Scientist: The target is the DNA repair protein RadC from Bacteroidota: MKPTKELHPLDISLCQEVHIHYKRLLYDETKKIRSSQSAQNIFRDFADADRLDYKEFFWVILLTNANQVIAISEISIGGTTGTLVNTKEIVQLALLTNTSGVIIAHNHPSGKLCASASDRKITYRIKKILSLLDIKLLDHIILTSESYTSFADEGWL

The starting nanobody, numbered sequentially along its chain: QVQLVESGGGLVRTGGSLRLSCAASGSISDIYSFKWYRQAPGLQREWIATIDSNGRAFYASSVEGRFTGSRENEETVYLYLNNLEPEDTAVYYCEVVMRDLDETYWGQGTQVTVSS

In silico complex, binder last:
């Protein structure tokens, strides 16, 4: 009888081991977000101002339960319609950073401040997905190079 | 299946303060968030604050710094109105949003009047 082949750590290279490592950073109280105005300032400081009139971007701010900023990230946009937001990426970032609150934003290169039907649809989709994970969507900011609109301020959220 | 009672409104002079409360009863374990709105005469209803299930508050830009929302317990939230001005005169409403997000309940409102 041939002995059973023992799996060696190098032989187990057929699969990778995944570890979660998270360490909470110390945050300055001045990085708290309590309204759309402070949120849009952070998005505007992060965004490439030279490209806001050029193309559409999508961003996320990740928050602690005390509304302290954990991170800000650009989110992939794809699809032939140009309206597909990578909601999986939002969820991945939120879970890996132990996020409890989210603010999203995108820009309108045209300068229009109104929300489209597709903006409203993606907003409620993201809100529903996050709510299943006990993560709160606090706002959706529409940026232009000159101004902004807040879904929360307008009562759309 | 959820009933809301707002209270704490009244007449106050400019610069004054009030505490509004919203008390929920019924099937309160499934509450996603409490929201505060106001409606001044002749204007559209305006969202002013959200207090979520964990006590996190998020404010309209128009009231940030003057108004503070807090959660007393699972069924009761407060809205502290500070440095009140005549423009704050309105009926203040509480809304409860349920976990399914499509089910909401409203209170009857409480009048806040700010005199000069």
């Amino acid at each position: 009888m041939k002995p059973t082949k023992e799996l060696h750590p190098l032989d187990i290279s057929l699969c990778q081991e995944v570890h979660i490592h998270y360490k909470r950073l110390l945050y300055d109280e001045t990085k708290k977000i309590r309204s759309s105005q402070s949120a849009q300032n952070i998005f505007r400081d992060f965004a490439d101002a030279d490209r806001l009139d050029y193309k559409e971007f999508f961003w996320v701010i990740l928050l602690t339960n005390a509304n302290q900023v954990i991170a800000i990230s650009e989110i992939s946009i794809g699809g032939t319609t140009g309206t597909l937001v990578n909601t999986k990426e939002i969820v991945q970032l939120a879970l890996l950073t132990n996020t409890s609150g989210v603010i999203i934003a995108h820009n309108h290169p045209s300068g229009k401040l109104c929300a489209s039907a597709s903006d409203r649809k993606i907003t409620y989709r993201i809100k529903k997905i996050l709510s299943l994970l006990d993560i709160k969507l606090l706002d959706h900011i529409i940026l232009t190079s000159e101004s902004y609109t807040s879904f929360a301020d307008e009562g759309w959220l | 299946q959820v009933q809301l009672v707002e209270s704490g409104g009244g007449l106050v002079r400019t610069g004054g303060s009030l505490r509004l409360s919203c008390a929920a009863s019924g099937s309160i374990s499934d509450i996603y968030s409490f929201k505060w709105y106001r409606q001044a005469p002749g204007l559209q209803r305006e969202w002013i604050a959200t207090i979520d299930s964990n006590g996190r508050a998020f404010y309209a830009s128009s009231v940030e710094g003057r108004f503070t929302g807090s959660r007393e317990n699972e069924e009761t939230v407060y809205l502290y109105l500070n440095n009140l001005e005549p423009e704050d005169t309105a009926v203040y409403y509480c809304e409860v949003v349920m976990r399914d997000l499509d089910e909401t309940y409203w209170g009857q409102g409480t009048q806040v009047t700010v005199s000069s």

Colleague: All structures and mutation effects here are inferred from computer predictions, not measured.

Scientist: What does R56N+F58Y do? In CDR2, Arg56 hydrogen-bonds to the target's Asn65, Asn67 and Ser100, while Phe58 rests against its Arg34, Ser35, Ile103, Leu138 and Asp139.

Colleague: Predicted affinity falls sharply, and no reliable binding arrangement emerges. Either the shorter side chain or the added hydroxyl could be responsible.

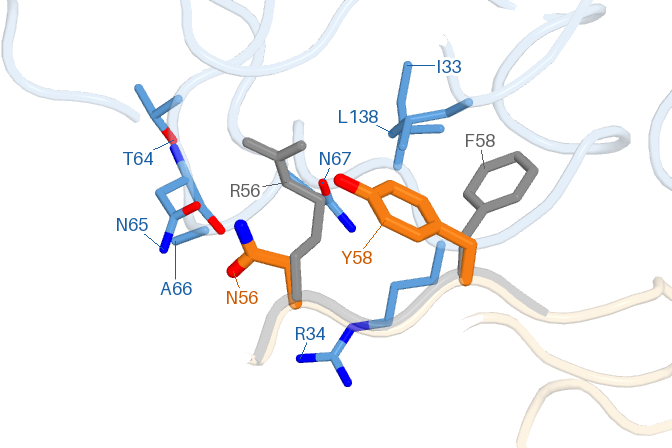
R56N+F58Y overlaid on the parent's pose near target Arg34, Asn65 and Asn67, with old side chains gray, new ones orange and target residues blue. Each close-up shows one of several predicted models, with close polar atoms joined by dashes; only those that persist from model to model count as bonds in the text.

Scientist: And S53Q+R99H? Ser53 in CDR2 hydrogen-bonds to target Lys136, and Arg99 in CDR3 forms a salt bridge with target Asp134.

Colleague: This is expected to be a much weaker binder, with no dependable placement. Glutamine needs more room and histidine is mostly uncharged, but their effects can't be separated.

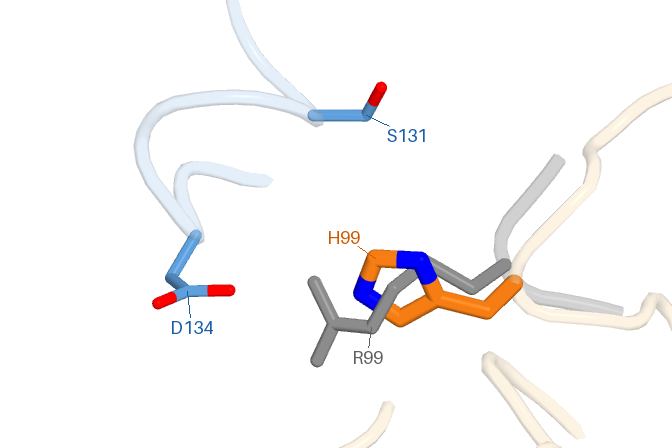
R99H overlaid on the parent's pose beside target Ser131 and Asp134.

Scientist: What about R56N alone, replacing the arginine that reaches target Asn65, Asn67 and Ser100?

Colleague: Predicted affinity drops steeply, and the pose is again uncertain. Asparagine probably can't span arginine's hydrogen-bond network, and this parent suffers even without F58Y.

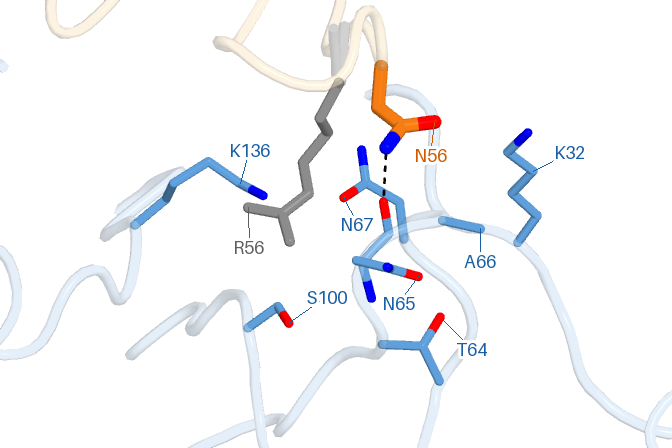
R56N near target Asn65, Asn67 and Ser100.

Scientist: How does Y32F fare? Tyr32 in CDR1 lies against target Lys127, Ser131 and Lys136.

Colleague: A far weaker binder is expected, without a convincing pose. Only a hydroxyl is removed, and it has no apparent hydrogen bond to the target, so the contacts don't explain this.

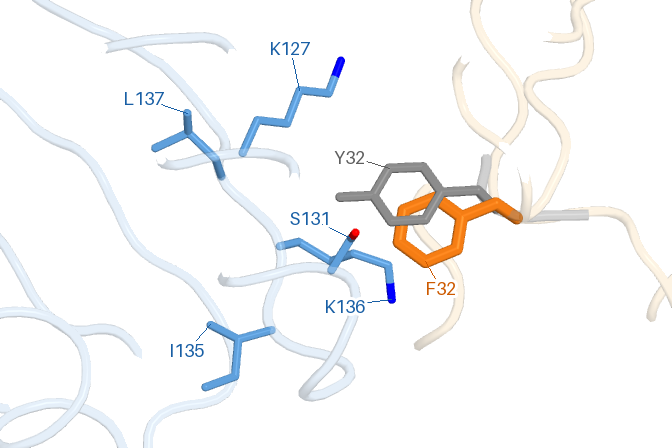
Y32F overlaid on the parent's pose near target Lys127, Ser131 and Lys136.

Scientist: D102T changes the CDR3 aspartate that pairs with target Lys128. What happens?

Colleague: Predicted affinity falls a long way, leaving the docking unresolved. Neutral threonine can't form a salt bridge, which suggests this helix lysine favors an acidic partner.

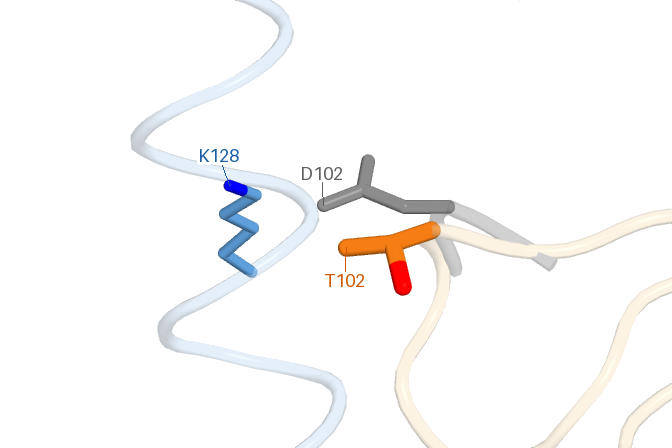
D102T overlaid on the parent's pose beside target Lys128.

Scientist: And D52F, where the CDR2 aspartate leans on target Lys136?

Colleague: The mutant is expected to bind much more weakly, and can't be placed reliably. Perhaps phenylalanine fits poorly among its present neighbors, but the cause is unclear.

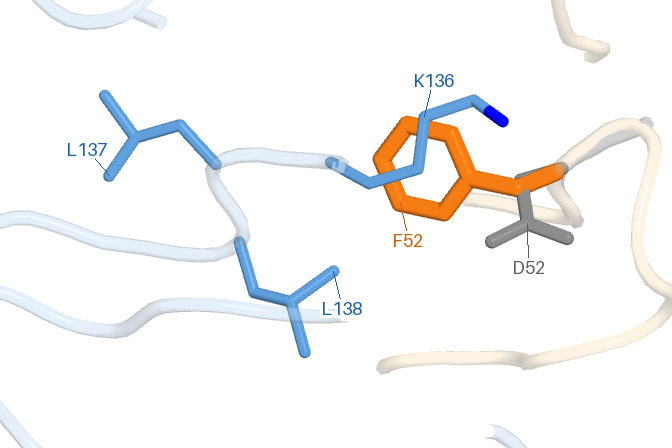
D52F overlaid on the parent's pose near target Lys136 and Leu138.

Scientist: What of Y32S+F58Y? These are the rings touching target Ser131 and Leu138, respectively.

Colleague: There is a large fall in predicted affinity and no settled pose. Serine gives up packing surface and tyrosine adds polarity, though neither can be singled out.

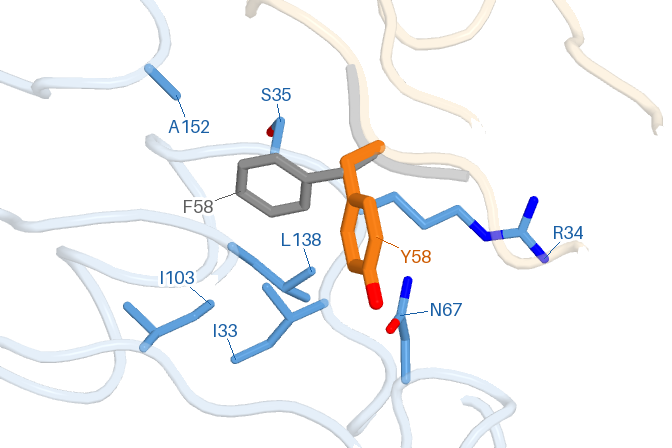
F58Y overlaid on the parent's pose near target Arg34, Ile103 and Leu138.

Scientist: Suppose we combine D52F+F58Y, changing the residues against target Lys136 and Leu138?

Colleague: Expect a much weaker binder, again with uncertain geometry. D52F does that alone, so we learn little about Tyr58 except that it offers no rescue.

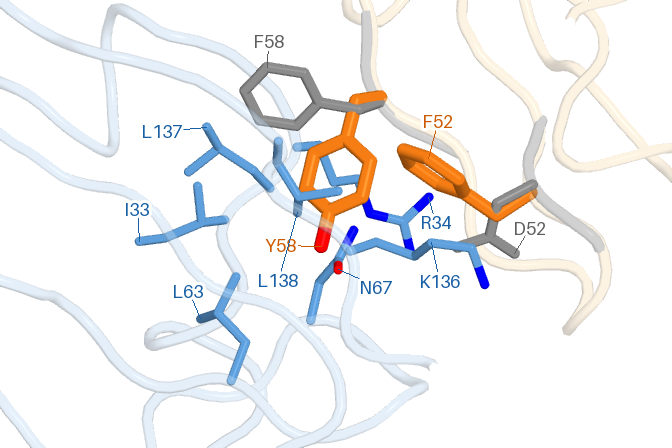
D52F+F58Y overlaid on the parent's pose near target Arg34, Lys136 and Leu138.

Scientist: How about R99Y, at the arginine paired with target Asp134?

Colleague: Predicted affinity plunges, and no trustworthy pose remains. Losing the positive charge is a plausible cause, consistent with the mutant containing His99.

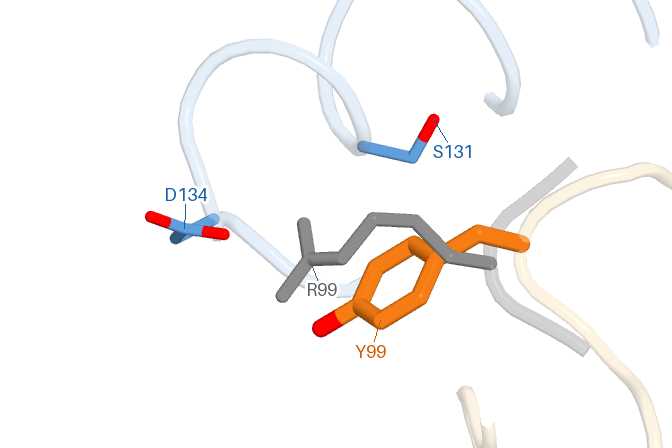
R99Y overlaid on the parent's pose beside target Ser131 and Asp134.

Scientist: Take Y32K+R56H. Tyr32 touches target Lys127 and Lys136, and Arg56 bonds to target Asn65, Asn67 and Ser100.

Colleague: It is expected to be a far weaker binder, with an ill-defined interface. Lysine may be repelled by the target's lysines, and histidine lacks arginine's reach; either could matter. The starting design remains the parent.

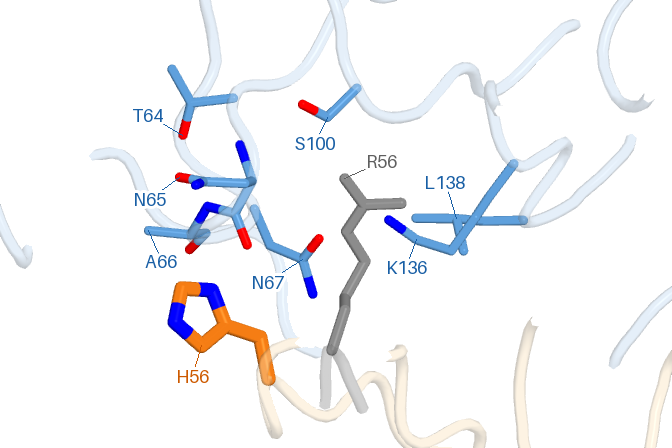
R56H near target Asn65, Asn67 and Ser100.

Scientist: What does D52W+R56N give? Asp52 touches target Lys136, and Arg56 has its hydrogen bonds plus packing on target Leu138.

Colleague: Predicted affinity rises sharply, making this the new parent. Trp52 lies against target Lys136 and Leu138, Asn56 hydrogen-bonds to the backbone of target Asn65, and binder Asp100 gains a backbone hydrogen bond to target Lys128. Binder Tyr32 and Ser53 both lose contact with Lys136.

Since R56N alone is unfavorable, tryptophan appears to make the difference, probably by covering leucine and the lysine's hydrocarbon stem. Shortening residue 56 may make room for it, which could explain why Phe52 fares poorly alongside Arg56, but there is no D52W-only mutant to check.

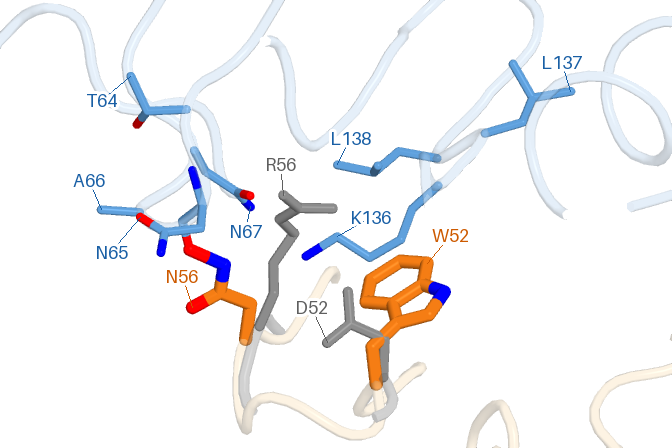
D52W+R56N near target Asn65, Lys136 and Leu138.

Scientist: Now N54D? Asn54 in CDR2 only grazes target Asn65 and Lys136.

Colleague: A stronger binder is expected, and the mutation is kept. Asp54 forms a salt bridge with Lys136, and binder Asn56 now rests on that lysine too. Adding charge with little change in shape likely turns a marginal contact into a useful one.

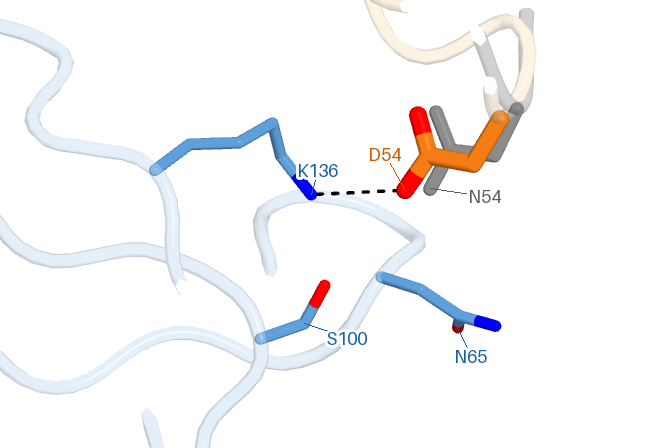
N54D near target Asn65 and Lys136.

Scientist: What about Y32D? In this parent, Tyr32 touches just target Ser131.

Colleague: Predicted affinity is essentially unchanged, so the parent stays. Asp32 makes no lasting target contact despite the nearby lysines. The position seems less important now, perhaps because CDR2 engages Lys136 differently.

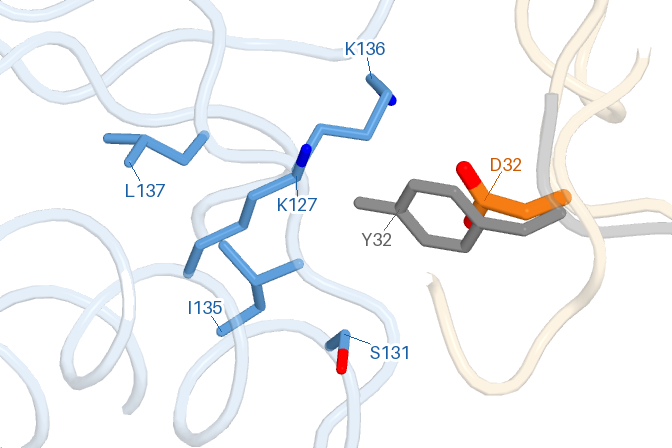
Y32D near target Lys127, Ser131 and Lys136.

Scientist: And Y59K? Tyr59 in CDR2 rests on target Arg34, and their backbones share a hydrogen bond.

Colleague: Predicted affinity rises, and this becomes the parent. Lys59 only brushes target Arg34 and Ser35. Binder Asn56 gains packing on target Asn65, while binder Phe58 loses it on target Arg34, Ile103 and Ala152. These contacts don't readily explain the gain.

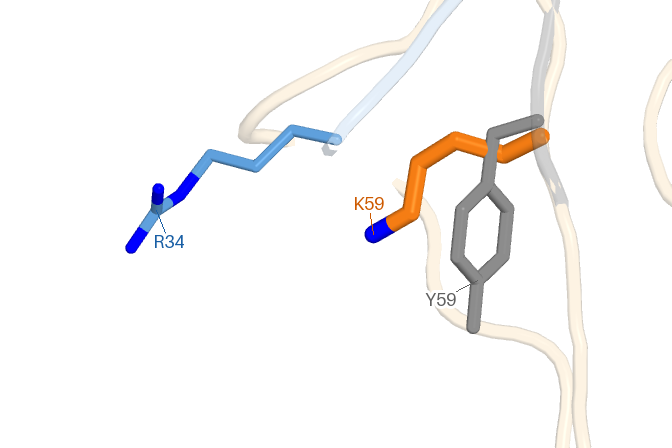
Y59K beside target Arg34.

Scientist: What happens with W52D, returning to aspartate where tryptophan covers target Lys136 and Leu138?

Colleague: The mutant is expected to be a much weaker binder, with no reliable pose. This isolates Trp52's contribution: even with Asp54 and Lys59 present, its broad nonpolar surface appears necessary.

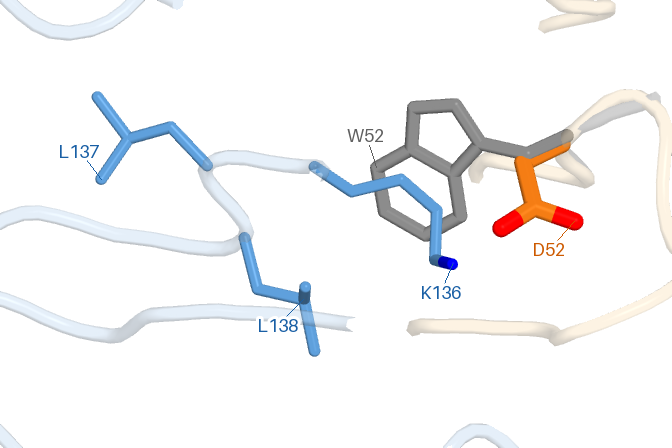
W52D overlaid on the parent's pose near target Lys136 and Leu138.

Scientist: How does N56Q compare? Asn56 sits against target Asn65 and Lys136 and hydrogen-bonds to target Asn67.

Colleague: Predicted affinity holds about level, so Asn56 stays. Gln56 keeps those contacts and adds hydrogen bonds to target Ser100, Lys136 and the Thr64 backbone. Binder Asp54 bonds to target Asn65, and binder Phe58 regains target Ile103 and Ala152. The extra contacts may be offset by the cost of desolvating polar groups and ordering a longer side chain.

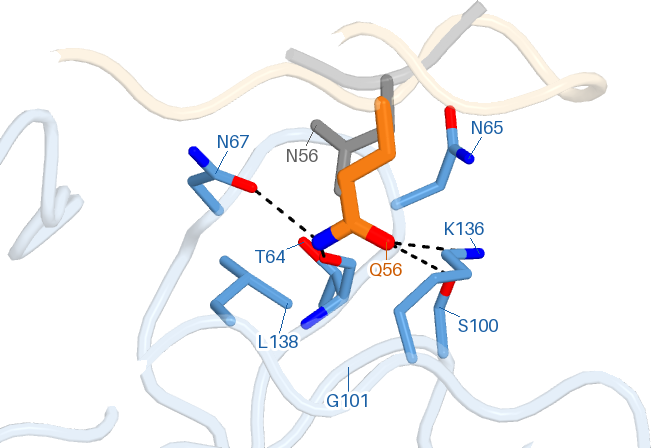
N56Q near target Thr64, Asn65, Asn67, Ser100 and Lys136.

Scientist: Which design comes out best overall?

Colleague: The one carrying D52W+N54D+R56N+Y59K, with a confidently modelled interface and far higher predicted affinity than the start: QVQLVESGGGLVRTGGSLRLSCAASGSISDIYSFKWYRQAPGLQREWIATIWSDGNAFKASSVEGRFTGSRENEETVYLYLNNLEPEDTAVYYCEVVMRDLDETYWGQGTQVTVSS

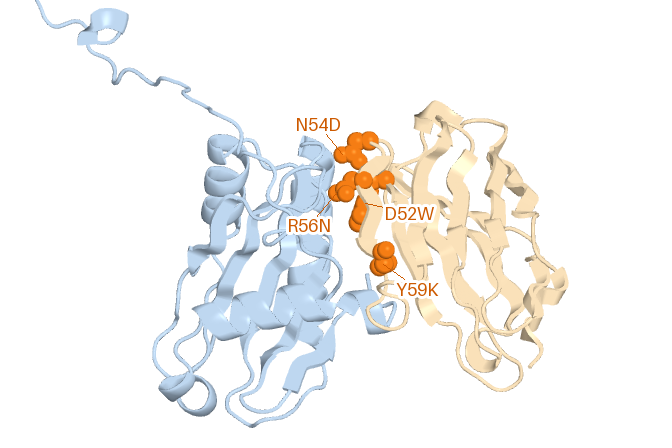
The final complex, with the target pale blue, the binder pale orange and the changed side chains as orange spheres.

Scientist: So what does this target want from a binder?

Colleague: The predictions favor a CDR2 built around target Lys136 and Leu138: tryptophan at binder position 52 to cover both, aspartate at 54 for the salt bridge, and an amide, asparagine or glutamine, at 56 beside target Asn65 and Asn67. They also prefer lysine to tyrosine at 59, for unclear reasons.

In CDR3, they favor acidic Asp102 opposite target Lys128, with binder Leu101 against target Lys127 and Lys128. Binder Phe58 covers target Leu138, and framework residues Trp47, Ser61 and Glu64 meet target Ala152, Asp153, Arg34 and Ser35, though none of these binder residues is tested alone. Binder Tyr32 and Arg99 look sensitive in the starting design, but position 32 later tolerates aspartate, and Arg99's salt bridge is absent from the final model.

The predictions argue against removing Trp52, shortening Arg56 without that tryptophan, or neutralizing Asp102, and against assuming that more hydrogen bonds mean tighter binding.